# A helical minibinder against a blue-light sensor

The surface this binder covers consists of a β-strand, the loop that follows it and two flanking helices, with hydrophobic side chains set among charged ones. It belongs to the sensor of blue light using FAD from Vibrio nigripulchritudo.

Target sequence: MKQILYRSISKVDEIDVTNILEVSRKNNKANDITGFLIFHLDGFYQMIEGPDRNIEELVTKLGRDPRHTNIEILSSKDVETRHFPDWSMGYLKLGKAIGLSLADSISNEDAILEKFLELTPACYQVT

Starting binder, 86 residues: SREEIRARIARLKRLAIELEGQIPRYYRLLVAAKAEAGRRIARGEDPEEVLRDLARKVHEYLNSIPENEALLRRVRREIARLEAQL

This is the structural model for those sequences.
Amino acid sequence: MKQILYRSISKVDEIDVTNILEVSRKNNKANDITGFLIFHLDGFYQMIEGPDRNIEELVTKLGRDPRHTNIEILSSKDVETRHFPDWSMGYLKLGKAIGLSLADSISNEDAILEKFLELTPACYQVT
Amino acid sequence: SREEIRARIARLKRLAIELEGQIPRYYRLLVAAKAEAGRRIARGEDPEEVLRDLARKVHEYLNSIPENEALLRRVRREIARLEAQL
Repeated sequence: MKQILYRSISKVDEIDVTNILEVSRKNNKANDITGFLIFHLDGFYQMIEGPDRNIEELVTKLGRDPRHTNIEILSSKDVETRHFPDWSMGYLKLGKAIGLSLADSISNEDAILEKFLELTPACYQVT
Repeated sequence: SREEIRARIARLKRLAIELEGQIPRYYRLLVAAKAEAGRRIARGEDPEEVLRDLARKVHEYLNSIPENEALLRRVRREIARLEAQL
């Protein structure tokens, strides 16, 4: 199973983010993909997880999709289990302070993964 | 058109529900961060480093709440404006 964390620059206003979420949720359900989207004023951070082929096809479409700018893969891993098994696409709107803190971590894969997961429900899954 | 306006209202109402759910999530993140800090100290990590990390997270989460509330207010105002056009 493949897991990818990526960022992109969005040109949509925050009040229009549901257009992106609705499309992502529908497509992800159809392709056995789960994930979490974090939105800050000027960009997205997304973790997606699923079957290797379906993830690879989605990433190819991202690279060819003119509606996104500055797409950057921050992490790509083979994984045994999902962080977000119950979410076709989760969502969190960040404050500016957290957004700047995430941006500072981009060049370190372990740091950005840790910081991303801390902000999501996956961090709080305890038996 | 009126159908386009109705569709936008429906999307904005769904966003309002998402934002309403996120404010309690920031408070849950604060509670979890405090609990994790306690566990880190209990297992022998340096208390000054742990508490410095906790203070940073508390600052980040508390700053996110008013920004979520401001966005929720913007969303609600836009819904009201669009409903008045129907």

All structures and binding changes here are computed, not measured. Each mutant is made from, and compared with, the best design so far, called the incumbent. Substitutions are always in the binder, and the target's residues are marked as such.

## 1. R14->Q

With R14->Q in place, the target is predicted to be engaged better than by the starting design. In helix 1, R14 forms a salt bridge with target E22, whereas glutamine only grazes target R25. Binder R11 takes over the bridge, so R14 may be redundant. The substitution is kept.

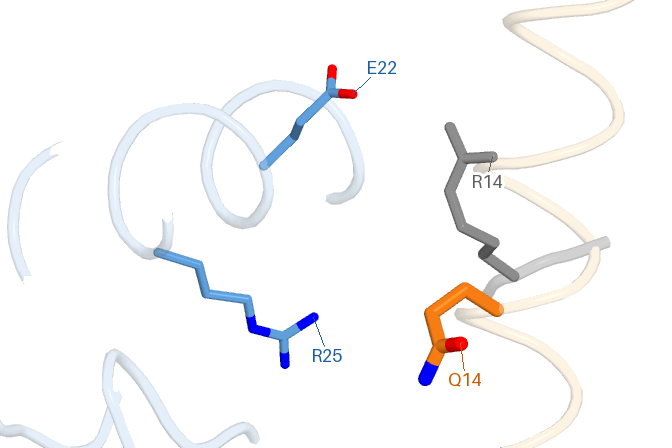
R14->Q beside target E22 and R25, with the old side chain gray, the new one orange and target residues blue. These views use one predicted model apiece and draw its polar contacts as dashes; the text follows the consensus of the predictions, so the two can differ.

## 2. R25->V and V31->L

Modelling R25->V with V31->L suggests better binding. Binder R25 hardly reaches target Y124, while valine packs against target C123. Position 31 has no lasting contact either way, making valine the likelier contributor, though neither is tested alone. Both carry forward.

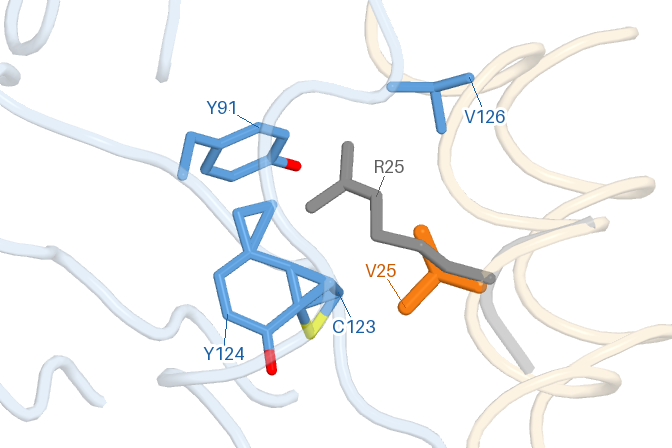
R25->V with target Y91, C123, Y124 and V126.

## 3. R11->H and L19->D

Together, R11->H and L19->D seem to hurt predicted binding. Histidine still lies against target T18 and E22 but lacks arginine's salt bridge to target E22 and hydrogen bond to target N19. Aspartate gives up leucine's packing on target K93 without pairing with its charge. The incumbent stands.

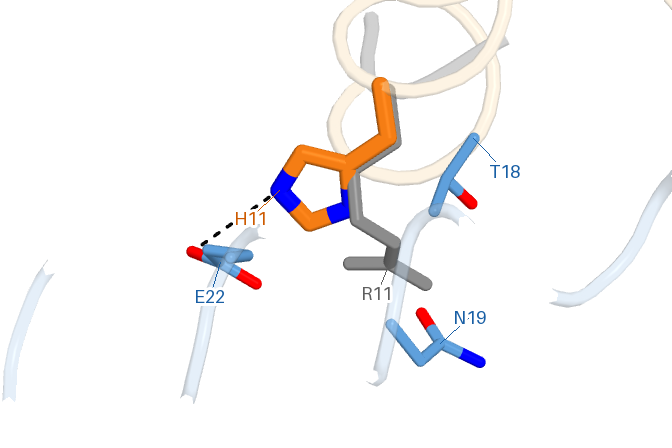
R11->H with target T18, N19 and E22.

## 4. L71->R

Here L71->R sharply lowers predicted binding and is dropped. In helix 2, L71 rests against target E14 and K93. The mutant has no reliable bound structure, so it is only an inference that a long, positive side chain fits badly beside that lysine.

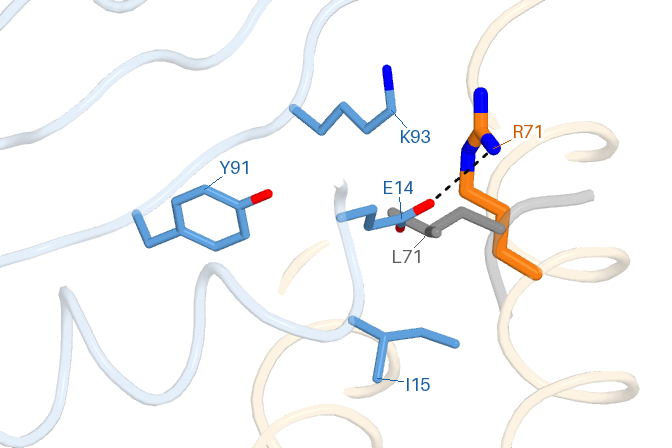
L71->R with target E14, I15, Y91 and K93.

## 5. R11->M and L19->F

With R11->M and L19->F in place, modelled engagement is far worse than the incumbent's, and no dependable complex emerges. Methionine cannot reproduce arginine's polar bonds to target N19 and E22, and phenylalanine may crowd target K93. Neither is kept.

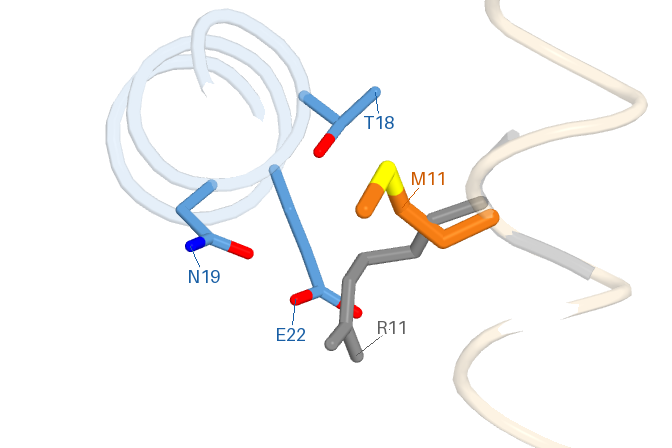
R11->M overlaid on the incumbent's pose, with target T18, N19 and E22.

## 6. E18->L

Modelling E18->L suggests poorer binding. Glutamate forms a salt bridge with target R25, whereas leucine merely brushes target L21, Y91, V126 and T127. Loose hydrophobic contact apparently cannot replace the charge pair, and E18 stays.

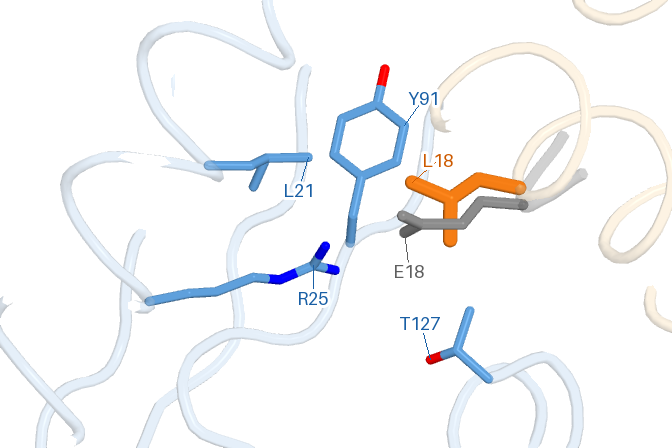
E18->L with target L21, R25, Y91 and T127.

## 7. R11->N and E60->M

The pair R11->N and E60->M seems to help predicted binding. Asparagine trades the salt bridge with target E22 for a hydrogen bond, and a backbone hydrogen bond to target T18 appears. E60 lies against target A97 and I98, while methionine keeps the former and reaches target L94 and L119, a hydrophobic patch that plausibly suits it. This mutant becomes the incumbent, though the two effects cannot be separated.

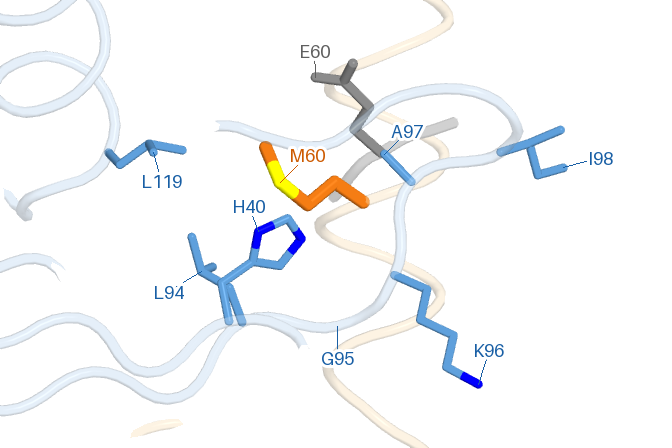
E60->M with target residues including L94, A97, I98 and L119.

## 8. N68->A

Here N68->A lowers predicted binding and is set aside. Asparagine only skims target K93 in the incumbent, and alanine makes no stable contact. So small a difference explains little, although N68 hydrogen-bonds to that lysine's backbone in some related designs.

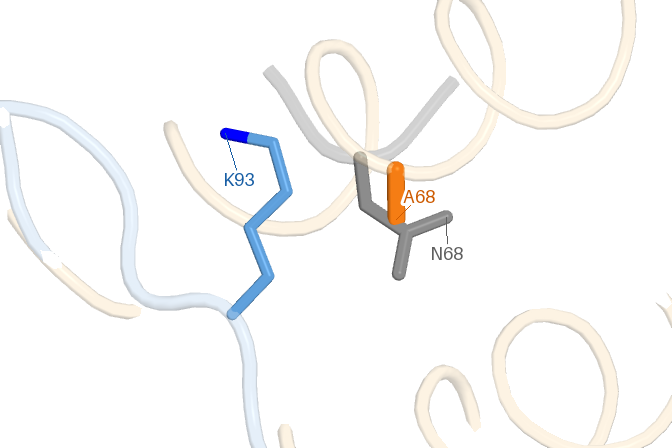
N68->A beside target K93.

## 9. M60->N and L71->A

With M60->N and L71->A in place, the target is expected to be engaged far less well. The mutant cannot be placed with confidence. Both substitutions remove hydrophobic bulk, M60 from target L94, A97 and L119, and L71 from target E14 and K93, so lost packing is a likely cause. Both are discarded.

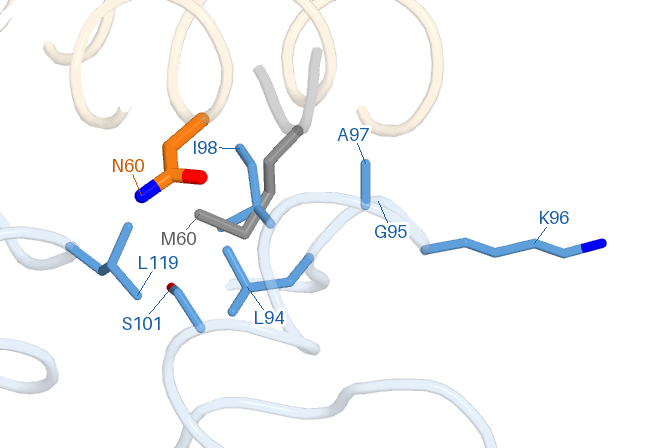
M60->N with target residues including L94, A97 and L119.

## 10. R56->E and R74->V

Computation on R56->E with R74->V suggests poorer binding. Glutamate loosens the packing of R56 against target L100. Valine settles against target E14 and I15 but forfeits the salt bridge to target D13. Either loss could matter, and both arginines remain.

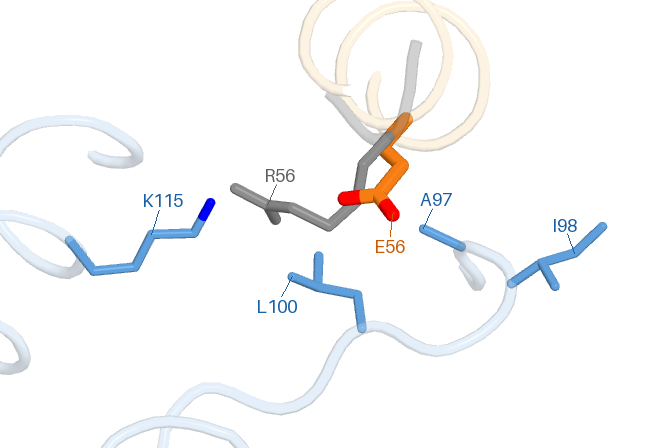
R56->E with target A97, I98, L100 and K115.

## 11. M60->L and R74->H

Combined, M60->L and R74->H seem to hurt predicted binding badly, leaving no trustworthy complex. Branched leucine may not follow methionine's path to target L94 and L119, and the shorter, mostly neutral histidine is probably a poor partner for target D13. The incumbent is unchanged.

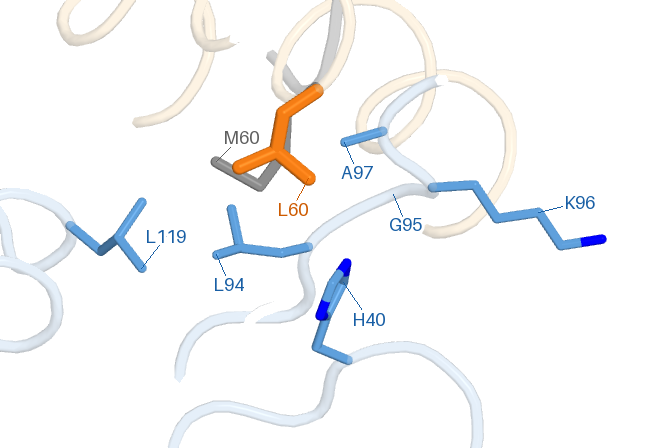
M60->L overlaid on the incumbent's pose, with target residues including L94, A97 and L119.

## 12. Y61->I and N63->S

Here Y61->I and N63->S greatly lower predicted binding. Tyrosine packs against target L94 and L119, while isoleucine scarcely meets target I98. Serine loses asparagine's hydrogen bond to the backbone of target K96. Both replacements appear too short, and neither is retained.

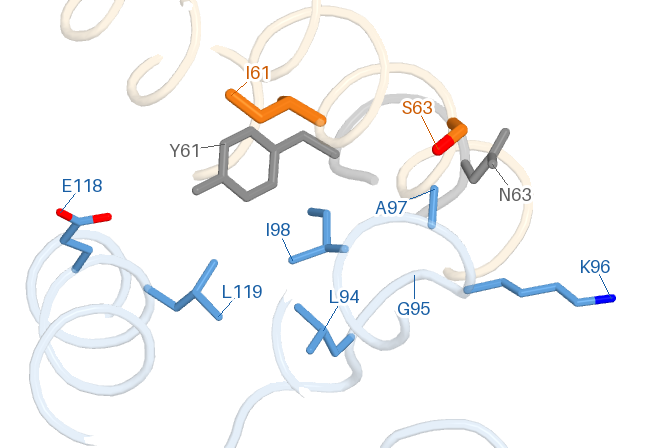
Y61->I and N63->S with target residues including L94, K96, I98 and L119.

## 13. H59->Y and L71->F

With H59->Y and L71->F in place, computed engagement falls far below the incumbent's. Position 59 moves from target I98 to A97. Phenylalanine keeps target E14 but leaves K93 for T18 and Y91. Binder Q22, Y26 and Y61 all lose packing on the strand, perhaps because the added bulk unseats them. The mutant is dropped.

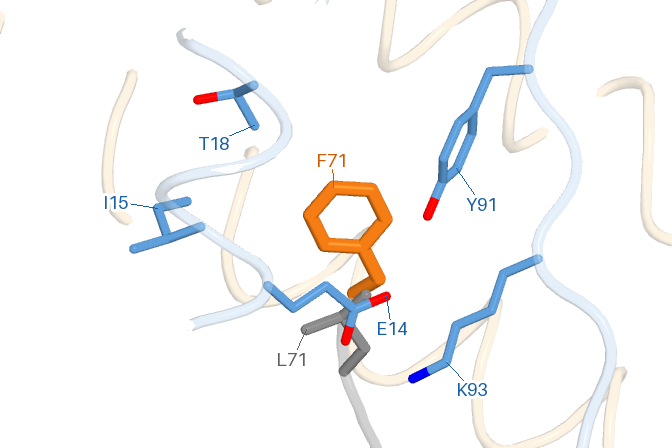
L71->F with target E14, I15, T18, Y91 and K93.

## 14. E18->L

Modelling E18->L on the present incumbent suggests poorer binding. This time leucine does pack against target Y91, but the salt bridge to target R25 is again missing. Two backgrounds now point to the value of that bridge, and glutamate is retained.

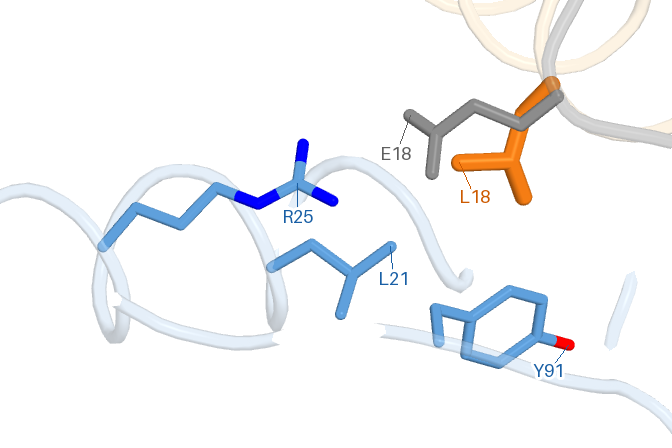
E18->L with target L21, R25 and Y91.

## 15. Y26->W and S64->Q

The pair Y26->W and S64->Q seems to hurt predicted binding. Tryptophan reaches target A122 but loses tyrosine's hydrogen bond to the backbone of target K93. Glutamine bonds there instead, while keeping serine's bond to target G95. The binder shifts, possibly to accommodate the larger residues, and its Q22 loses much of its hold on the strand. Neither is adopted.

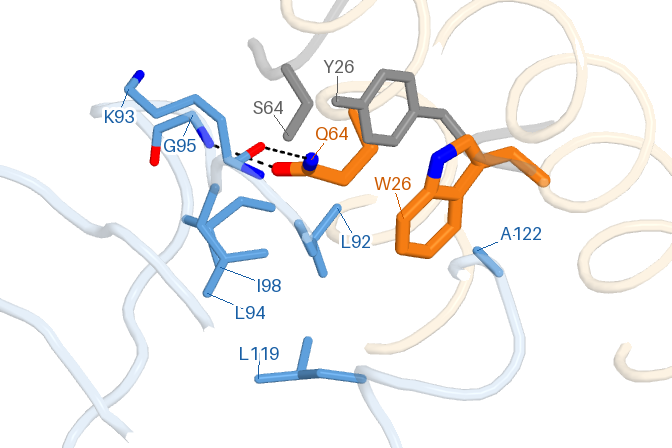
S64->Q and Y26->W with target residues including L92, K93, G95 and A122.

## 16. Q22->D and N63->D

Here Q22->D and N63->D steeply lower predicted binding. Q22 hydrogen-bonds to the target backbone at Y91 and K93, and N63 does so at target K96. The aspartates merely pack, against target L92 and A97 respectively, probably because a carboxylate cannot donate hydrogen bonds as an amide does. Both amides stay.

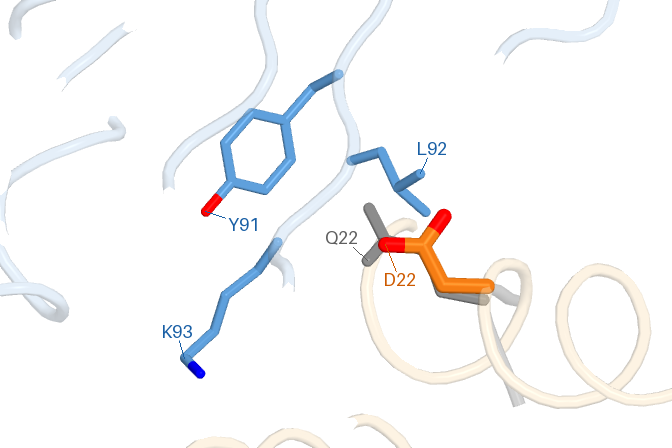
Q22->D with target Y91, L92 and K93.

## 17. E18->S and R74->E

With E18->S and R74->E in place, the target is predicted to be engaged far worse than by the incumbent, which stands. The salt bridges to target R25 and D13 both disappear, leaving only glancing contacts. Glutamate may also be repelled by the target's acidic D13 and E14.

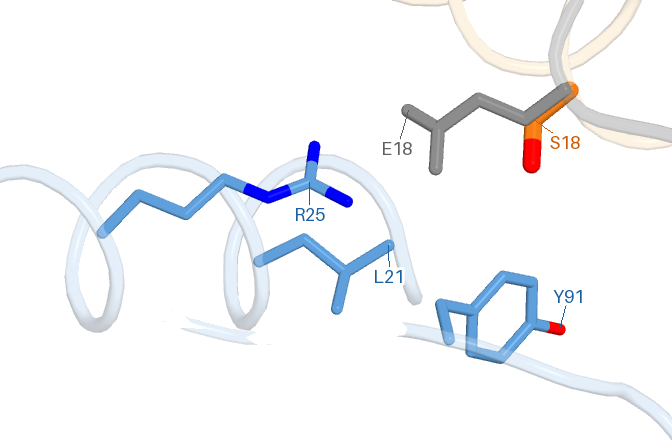
E18->S with target L21, R25 and Y91.

## 18. N11->R and V25->G

Modelling N11->R with V25->G suggests better binding. Arginine restores the salt bridge to target E22. Position 25 makes little contact either way, but binder Q22 now packs against target C123, and binder L29 against target L119 and A122. Glycine may let helix 1 approach more closely, although its share is not isolated. Both carry forward.

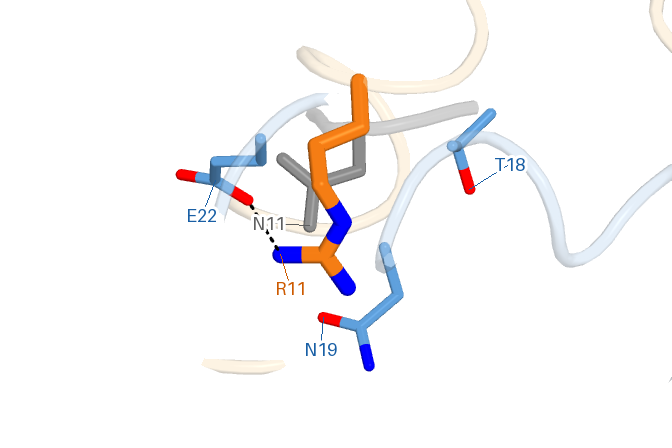
N11->R with target T18, N19 and E22.

## 19. L19->P and Y26->L

Together, L19->P and Y26->L seem to hurt predicted binding severely, and no credible bound structure results. Proline probably distorts helix 1 where L19 meets target K93. Leucine lacks the ring and hydroxyl of Y26, which covers target L92 and L94 and bonds to the backbone between them. Both are discarded.

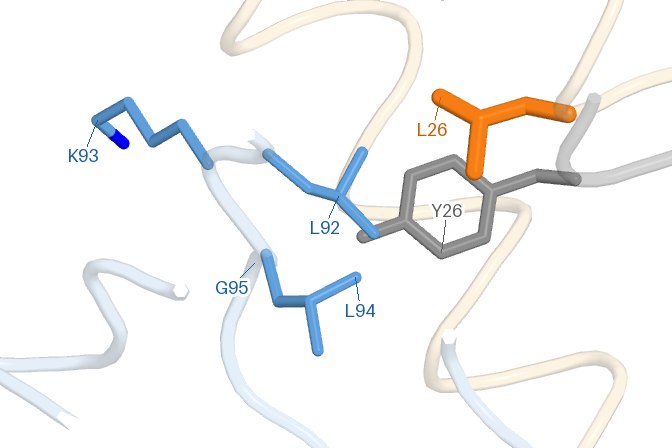
Y26->L with target L92, K93, L94 and G95.

## What the target asks of a binder

Mutant 18 is the best design, predicted to bind far better than the start through a confidently modelled interface. Its net substitutions are R14->Q, R25->G, V31->L and E60->M.

Final binder: SREEIRARIARLKQLAIELEGQIPGYYRLLLAAKAEAGRRIARGEDPEEVLRDLARKVHMYLNSIPENEALLRRVRREIARLEAQL

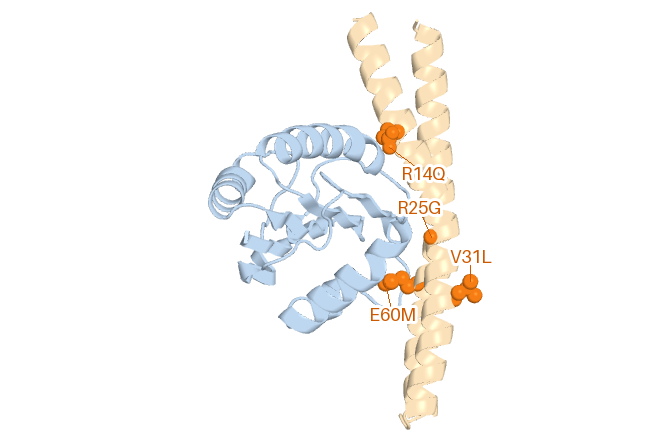
The final complex, with the target pale blue, the binder pale orange and side chains that differ from the start as orange spheres.

At the centre, the predictions favor hydrogen bonds to the target's backbone from Y91 to K96, supplied by binder Q22, Y26, S64, E67 and N68. Around these they favor hydrophobic residues of fitting shape: flexible methionine at 60 and aromatic tyrosine at 61 near target L94, and leucines at 19 and 71 against target K93. A small residue at 25 appears to suit the approach to the target's C-terminal helix.

At the rim they favor complementary charges, with binder E18 facing target R25, R74 facing target D13, and R11 facing target E22, where a hydrogen-bonding asparagine also seems acceptable.

They disfavor leucine at 18, alanine at 68 and arginine at 71, each tested alone. Paired substitutions warn, less specifically, against resizing residues 26, 61, 64 or 71, replacing the amides at 22 and 63 with acids, and putting proline in helix 1.